# Mutating a minibinder against complement component 1 Q subcomponent-binding protein

The target was mitochondrial complement component 1 Q subcomponent-binding protein from Chlorocebus aethiops.

Target sequence: CGLLHTEGDKAFVDFLNDEIKEERKIQKHKTLPKMSGGWELELNGTEAKLMRKVAGEKITVTFNINNSIPPTFDGEEEPTQGQKVEEQEPELTSTPNFVVEVIKNDDGKKALVLDCHYPEDEVGQEDEAESDIFSIREVSFQSSGESEWKDTNYTLNTDSLDWALYDHLMDFLADRGVDNTFADELVELSTALEHQEYISFLEDLKSFVKSQ

Starting binder: QEPRGRLGLTRSEEAEKKERRKERREEREEYEREIIKNGSPKARLIAIMYLYGRYMSFPALRAIQRLIRRL

Predicted complex (target, then binder):
Amino acid sequence: CGLLHTEGDKAFVDFLNDEIKEERKIQKHKTLPKMSGGWELELNGTEAKLMRKVAGEKITVTFNINNSIPPTFDGEEEPTQGQKVEEQEPELTSTPNFVVEVIKNDDGKKALVLDCHYPEDEVGQEDEAESDIFSIREVSFQSSGESEWKDTNYTLNTDSLDWALYDHLMDFLADRGVDNTFADELVELSTALEHQEYISFLEDLKSFVKSQ
Amino acid sequence: QEPRGRLGLTRSEEAEKKERRKERREEREEYEREIIKNGSPKARLIAIMYLYGRYMSFPALRAIQRLIRRL
Repeated sequence: CGLLHTEGDKAFVDFLNDEIKEERKIQKHKTLPKMSGGWELELNGTEAKLMRKVAGEKITVTFNINNSIPPTFDGEEEPTQGQKVEEQEPELTSTPNFVVEVIKNDDGKKALVLDCHYPEDEVGQEDEAESDIFSIREVSFQSSGESEWKDTNYTLNTDSLDWALYDHLMDFLADRGVDNTFADELVELSTALEHQEYISFLEDLKSFVKSQ
Repeated sequence: QEPRGRLGLTRSEEAEKKERRKERREEREEYEREIIKNGSPKARLIAIMYLYGRYMSFPALRAIQRLIRRL
């Protein structure tokens, strides 16, 4: 029995036990944060779907924490505060790209699909009422339920889009519950999910090393 | 006459606001670089998170946070 596990394996398990303990100590949420607005959450590993049905439309928001990035927290910077040594660590948040799919009652096969991003530059300063927390990057029509964005469908890129059209698209999403409040709550959910998945990975790794 | 978008700003005002945010970001980055150069070990780690955190993995960032909390 002394050769089923190496001394390195035993040390690795001990290390993983300590790491898991430390991660759980700093875990902000023991249960997943809830989305306001009646969203139903469906998880498939690192992929999350938020689903809502309103006025006979089906709205699905999909994101994957594997594609999430840490934000920069420049938004709490102020020139006067920047004159002193900063001792307050930033809050770690996971900001995912997310895809919104809207399906109407009268044609359940055709979906309006909006690829949405959080900005690369920091937001969340005192003028947040004058700023969007997320942006629409691409818009297309796709067959509902497809996992792949087909290249044969026209894709509207918003980089130089008529701003009145862009504003109407943003209002369209906000009217369906995909607004700044949703985007803020999504960050909290994504942050909790990433941490849970990391801890689960460490547990799986420990179990793997311990197995025979 | 420039029209106003749904956020109440003209395109010119949005561009000016974006430029001011860029300027504030550059000032903040210079300040954080000075902290990395001259600050306490704890302040240096915090500044590293602010300047470089976007390029790090979440486990790495949490490891830095654990170090910060020990100091």

Every structure and binding outcome here came from computation, not experiment.

## Mutant 1

Lys17Ser + Phe58Tyr + Arg62Leu scored below the starting design. On binder helix 3, Phe58 had rested against target Ile69, Pro70, Thr93 and Ser94, whereas tyrosine shifted toward Thr191 and His195. Leu62 gave up salt bridges to target Glu23 and Glu194, and Ser17 merely switched hydrogen-bond partners. Either helix 3 change could have been responsible.

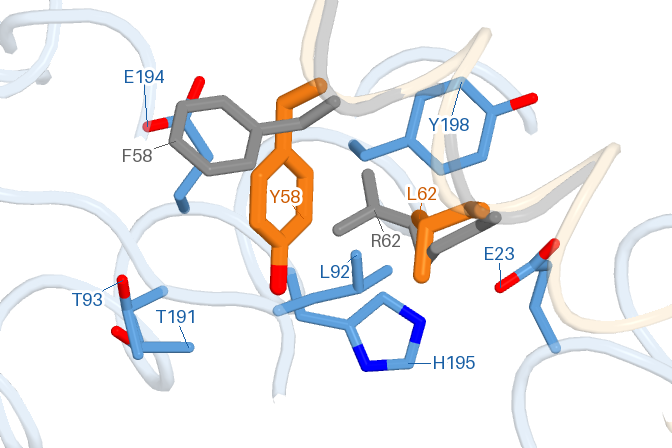
Phe58Tyr + Arg62Leu near target Glu23, Thr93, Glu194 and His195, with old side chains gray, new ones orange and target residues blue. Dashes in these pictures mark polar contacts in a single prediction; only those that persist from model to model count as bonds in the text.

## Mutant 2

Arg24His + Tyr50Lys slightly underperformed the starting design in silico. On helix 2, Lys50 still touched target Phe73 but lost the tyrosine's packing against Pro90 and its hydrogen bond to the Gln88 backbone. That may have outweighed the new contact between His24, on helix 1, and target Glu122.

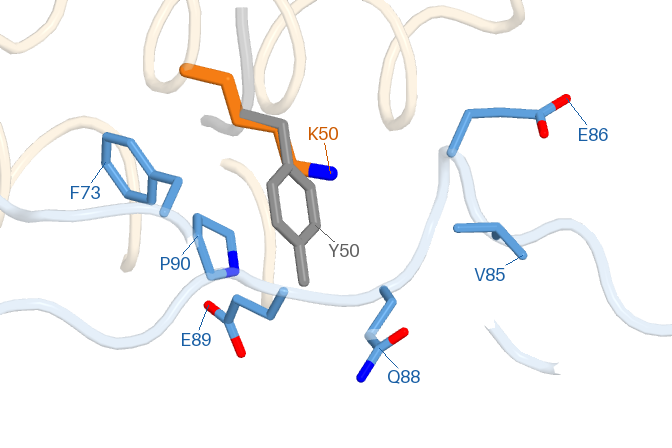
Tyr50Lys beside target Phe73, Gln88 and Pro90.

## Mutant 3

Gly53Met + Arg54Met left computed binding about level, so the starting design stayed. Met53 reached from helix 2 to target Pro71, Phe73 and Pro90, while Met54 kept the contact with target Glu120. Packing was lost at binder Met49, Phe58 and Leu61, perhaps cancelling the gain.

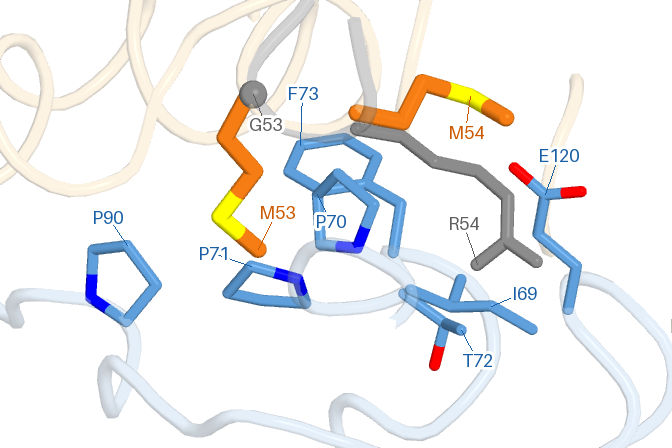
Gly53Met + Arg54Met with target Pro71, Phe73, Pro90 and Glu120.

## Mutant 4

Pro59Ile + Arg62His scored about the same as the starting design and was dropped. Ile59 lost the proline's contact with target Tyr198. His62 picked up that ring and target Leu92, and replaced the arginine's salt bridges with a hydrogen bond to Glu194, apparently an even exchange overall.

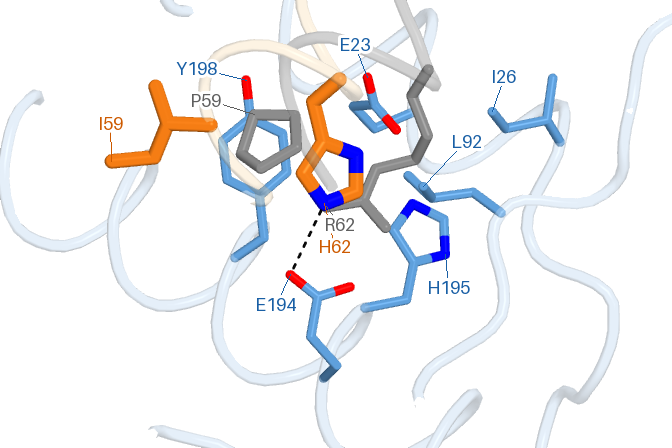
Pro59Ile + Arg62His near target Leu92, Glu194 and Tyr198.

## Mutant 5

Tyr50Lys + Arg62Tyr was predicted to bind better and became the running best. Tyr62 surrendered the salt bridges but lay against target Glu23, Leu92, His195 and Tyr198, and hydrogen-bonded to the His195 backbone. Lys50 retained packing against target Phe73 and Pro90. Since Tyr50Lys had appeared in a slightly poorer mutant, Tyr62 was the likelier contributor, offering this partly nonpolar site both a broad ring and a hydroxyl, although it was never tested alone.

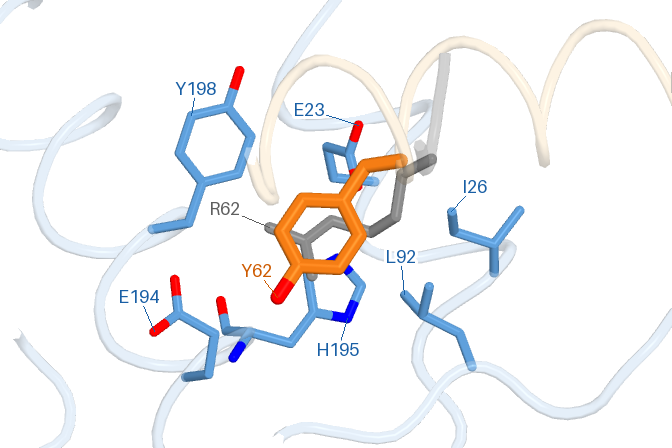
Arg62Tyr among target Glu23, Leu92, His195 and Tyr198.

## Mutant 6

With Glu14Arg + Arg20Lys + Arg25Lys + Gly53Ala, computed binding went up slightly, and all four were carried forward. Ala53 packed against target Pro71 and Phe73, which glycine had only grazed. Position 14 turned positive, plausibly suiting this acidic target, while the two lysines made little or no contact. No single mutation could be credited.

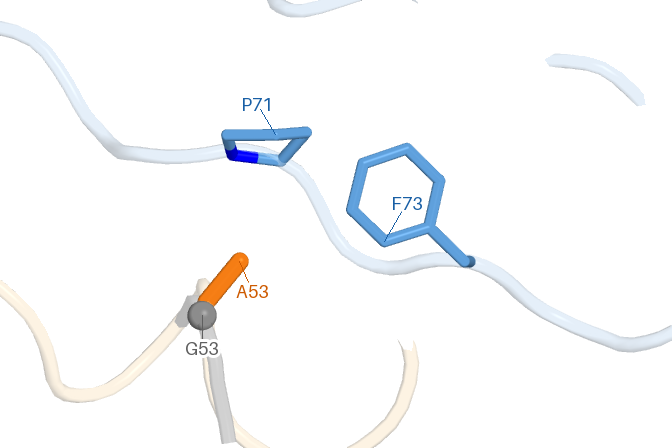
Gly53Ala beside target Pro71 and Phe73.

## Mutant 7

Leu7Asn + Glu27Lys + Tyr31Arg scored slightly above the running best and replaced it. In the binder's opening loop, Asn7 traded packing against target Ser131 for a hydrogen bond to the Glu126 backbone. On helix 1, Lys27 and Arg31 both formed salt bridges with target Glu78 from previously almost idle positions. Better charge matching may have helped.

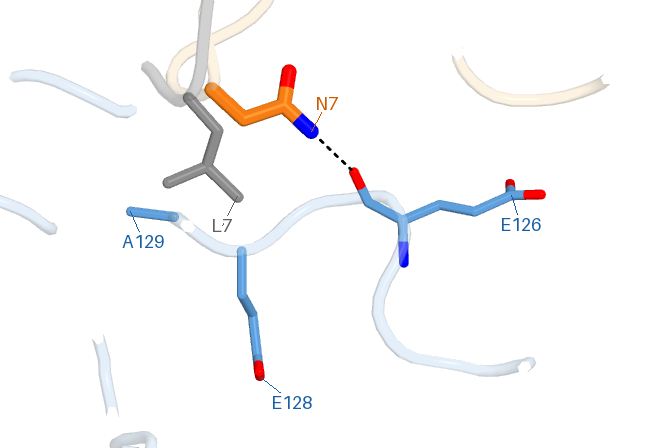
Leu7Asn near target Glu126, Glu128 and Ala129, with the old binder laid onto the new pose.

## Mutant 8

Ala15Lys + Arg28Lys + Lys50Leu + Gln65Arg roughly tied the running best in silico and was not kept. Leu50 preserved packing against target Phe73 and Pro90, while Lys28 took over the salt bridge to target Glu76. Arg65 exchanged target Glu89 for Glu23, Leu92 and His195, and Lys15 found no lasting partner. Contacts seemed mostly redistributed.

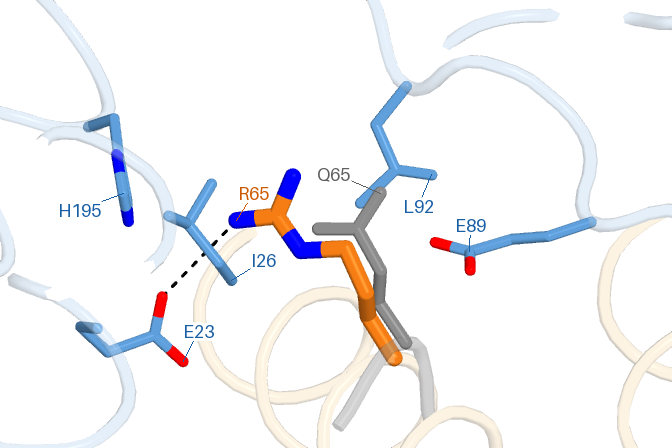
Gln65Arg with target Glu23, Ile26, Glu89, Leu92 and His195.

## Mutant 9

Met49Phe + Phe58His sent computed binding sharply down. Phe49 kept the methionine's contacts and added target Phe73. His58 hydrogen-bonded to the target Thr93 backbone but lost Ile69, and distant binder Arg6 lost its packing. A smaller, polar ring may have suited position 58 poorly, though the contacts did not clearly explain so large a fall.

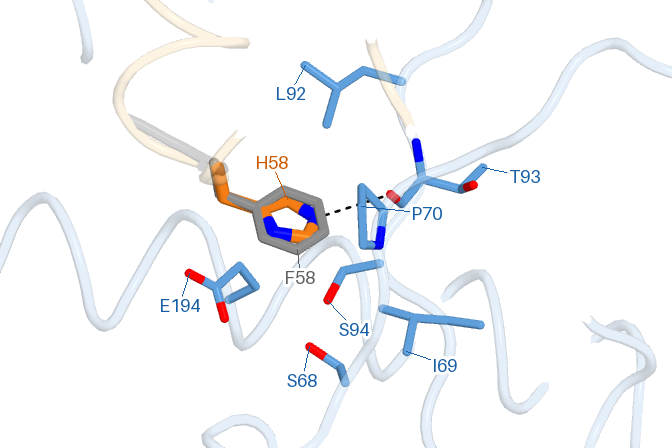
Phe58His near target Ile69, Pro70, Thr93 and Glu194.

## Mutant 10

Tyr62Asn + Ile68Lys scored far below the running best. The binder could not be placed reliably, so its new contacts were unknown. Asparagine was probably too short to span the tyrosine's site, but replacing Ile68, which had leaned on target Glu89, could also have mattered.

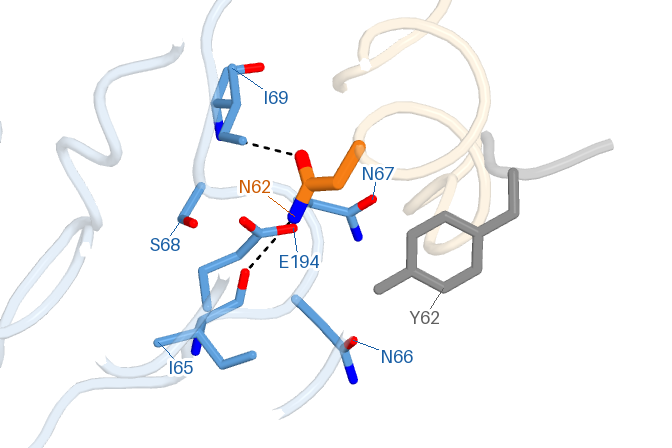
Tyr62Asn with target Asn67, Ser68, Ile69 and Glu194, the old binder overlaid on the new pose.

## Mutant 11

Ala43Ile + Arg66Phe was predicted to bind worse. Arg66, on helix 3, had formed salt bridges with target Glu19 and Glu23, whereas phenylalanine touched only Glu22. Position 43 moved from target Glu86 to Glu87, which binder Ser40 and Lys42 released. Removing a positive charge from an acidic patch was one plausible cost.

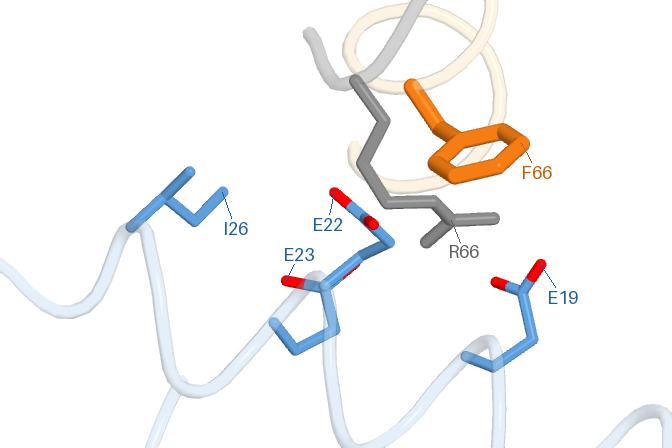
Arg66Phe facing target Glu19, Glu22, Glu23 and Ile26.

## Mutant 12

Asn7Gly + Glu32Leu + Arg54Pro made little difference to computed binding and was set aside. Proline, which has no backbone amide hydrogen, lost the bond to target Pro71 but still touched Thr72. Gly7 lost the bond to target Glu126, and position 32 remained unengaged. Neither hydrogen bond seemed essential.

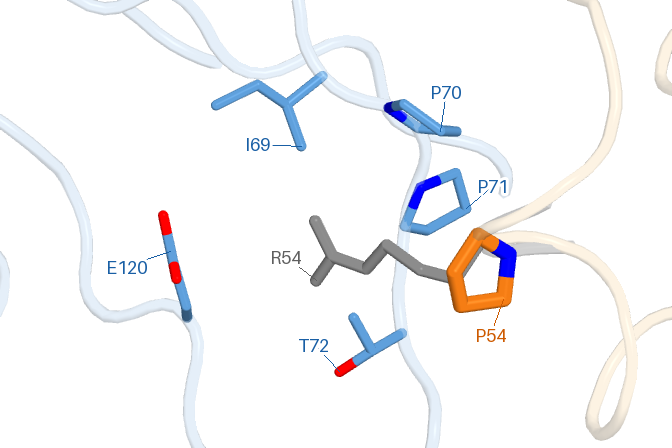
Arg54Pro beside target Pro70, Pro71 and Thr72.

## Mutant 13

Arg66His + Ile68His underperformed in silico by a wide margin. His66 hydrogen-bonded to target Glu19 and His68 to target Glu89, but the arginine's salt bridges disappeared, as did some from helix 1. Histidine is shorter and mostly neutral, so this again suggested that position 66 needed a long, positive side chain.

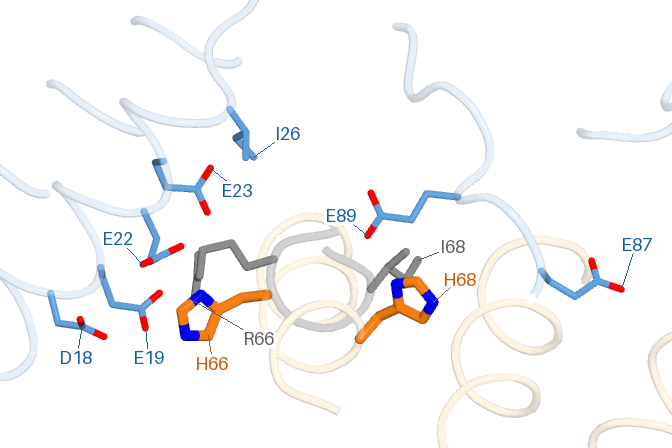
Arg66His + Ile68His near target Glu19, Glu22, Glu23 and Glu89.

## Mutant 14

Asn7Ser + Lys50Leu + Tyr62Arg + Gln65Arg was predicted to bind far worse, and no trustworthy arrangement of the complex emerged. Leu50 and Arg65 had been tolerated in mutant 8, and loss of Asn7 in mutant 12. Suspicion therefore fell on removing Tyr62, or on the combination.

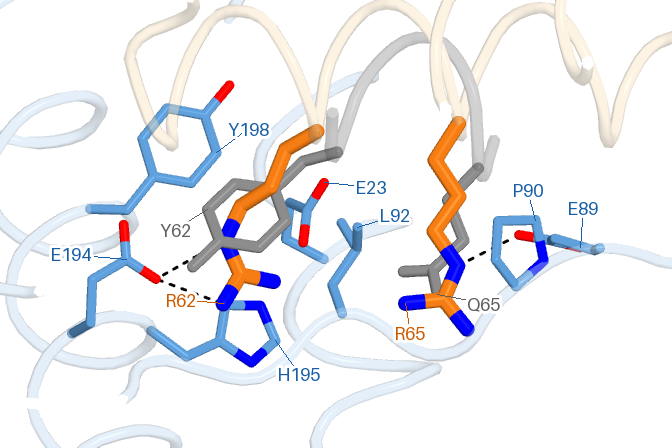
Tyr62Arg + Gln65Arg with target Glu23, Leu92, His195 and Tyr198.

## Mutant 15

Arg28Val + Arg70Tyr scored on a par with the running best, which stayed. Val28 touched target Gly75 instead of Asp74, and Tyr70 gave up a salt bridge to target Glu22. These arginines appeared dispensable, although new contacts early in helix 1 may have compensated.

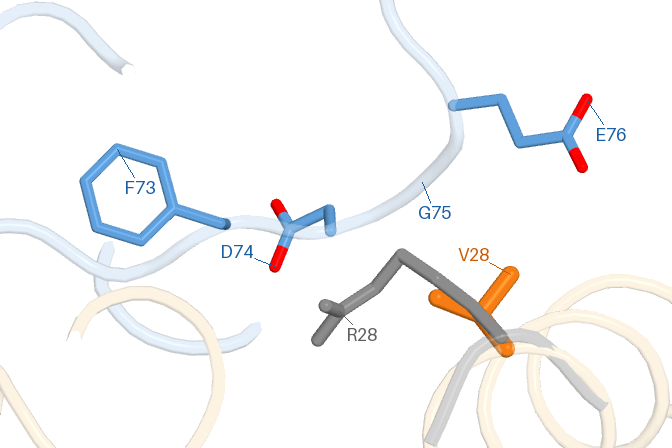
Arg28Val beside target Asp74, Gly75 and Glu76.

## Mutant 16

With Phe58Tyr + Ile68Arg, computed binding went down steeply. The model was too uncertain for contacts to be read. As in mutant 1, an added hydroxyl may have fitted poorly near target Ile69 and Pro70, but the loss of binder Ile68 was an equally open explanation.

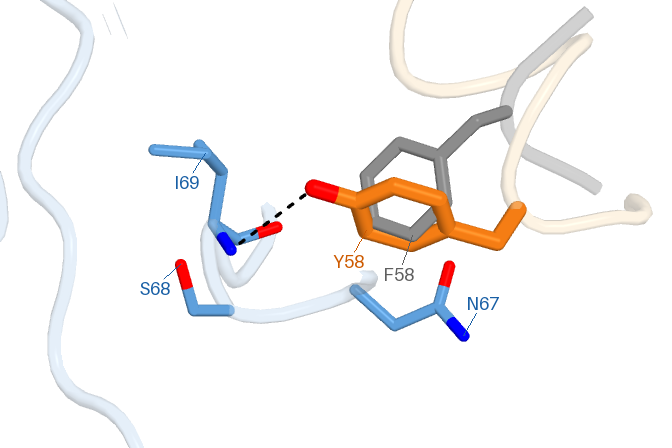
Phe58Tyr near target Asn67, Ser68 and Ile69, with the old binder superposed on the new pose.

## Mutant 17

Glu2Arg + Arg54Pro + Tyr62Arg scored below the running best. Arg62 recovered salt bridges to target Glu23 and Glu194 but lost the Tyr198 packing and the His195 backbone bond. Arg2 had no stable partner and Pro54 had been tolerated before, which pointed again to tyrosine at 62, although contacts in the binder's opening loop also shifted.

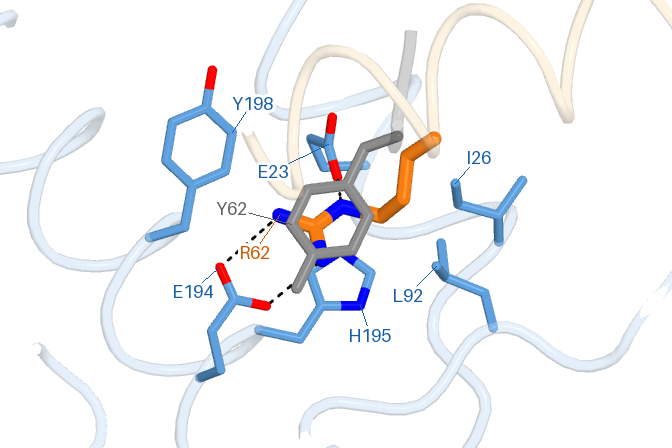
Tyr62Arg among target Glu23, Glu194, His195 and Tyr198.

## What the predictions favored

Mutant 7 was the best design overall. It carried Leu7Asn + Glu14Arg + Arg20Lys + Arg25Lys + Glu27Lys + Tyr31Arg + Tyr50Lys + Gly53Ala + Arg62Tyr and scored far above the start, with moderate confidence in its modelled interface.

Final binder: QEPRGRNGLTRSERAEKKEKRKERKEKREEREREIIKNGSPKARLIAIMKLYARYMSFPALYAIQRLIRRL

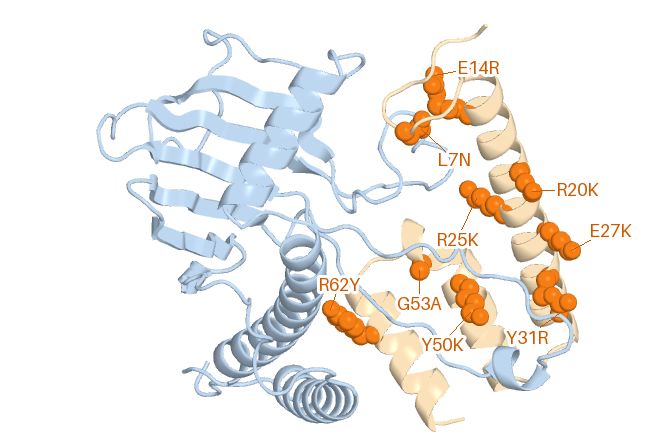
The final complex, with the target pale blue, the binder pale orange and side chains that differ from the start as orange spheres.

Binder helix 3 appeared to carry the interface, though mutations always came in groups. The predictions favored phenylalanine at 58 against target Ile69 and Pro70, tyrosine at 62 against target Leu92, His195 and Tyr198, and arginine at 66 paired with target Glu19 and Glu23.

Binder Ile46, Met49, Lys50 and Ala53 supplied packing along target Pro71, Phe73, Pro90 and Leu92, where extra bulk brought no evident benefit. On helix 1, the predictions modestly favored lysine and arginine facing the target's acidic loops, as at 27 and 31.

The changes to avoid were a more polar ring at 58, asparagine or arginine in place of Tyr62, and loss of charge at 66. Ile68 also looked worth keeping, since every mutant replacing it scored far lower. Even on this acidic target, the predictions did not generally favor a salt bridge gained at the expense of a well-seated aromatic ring.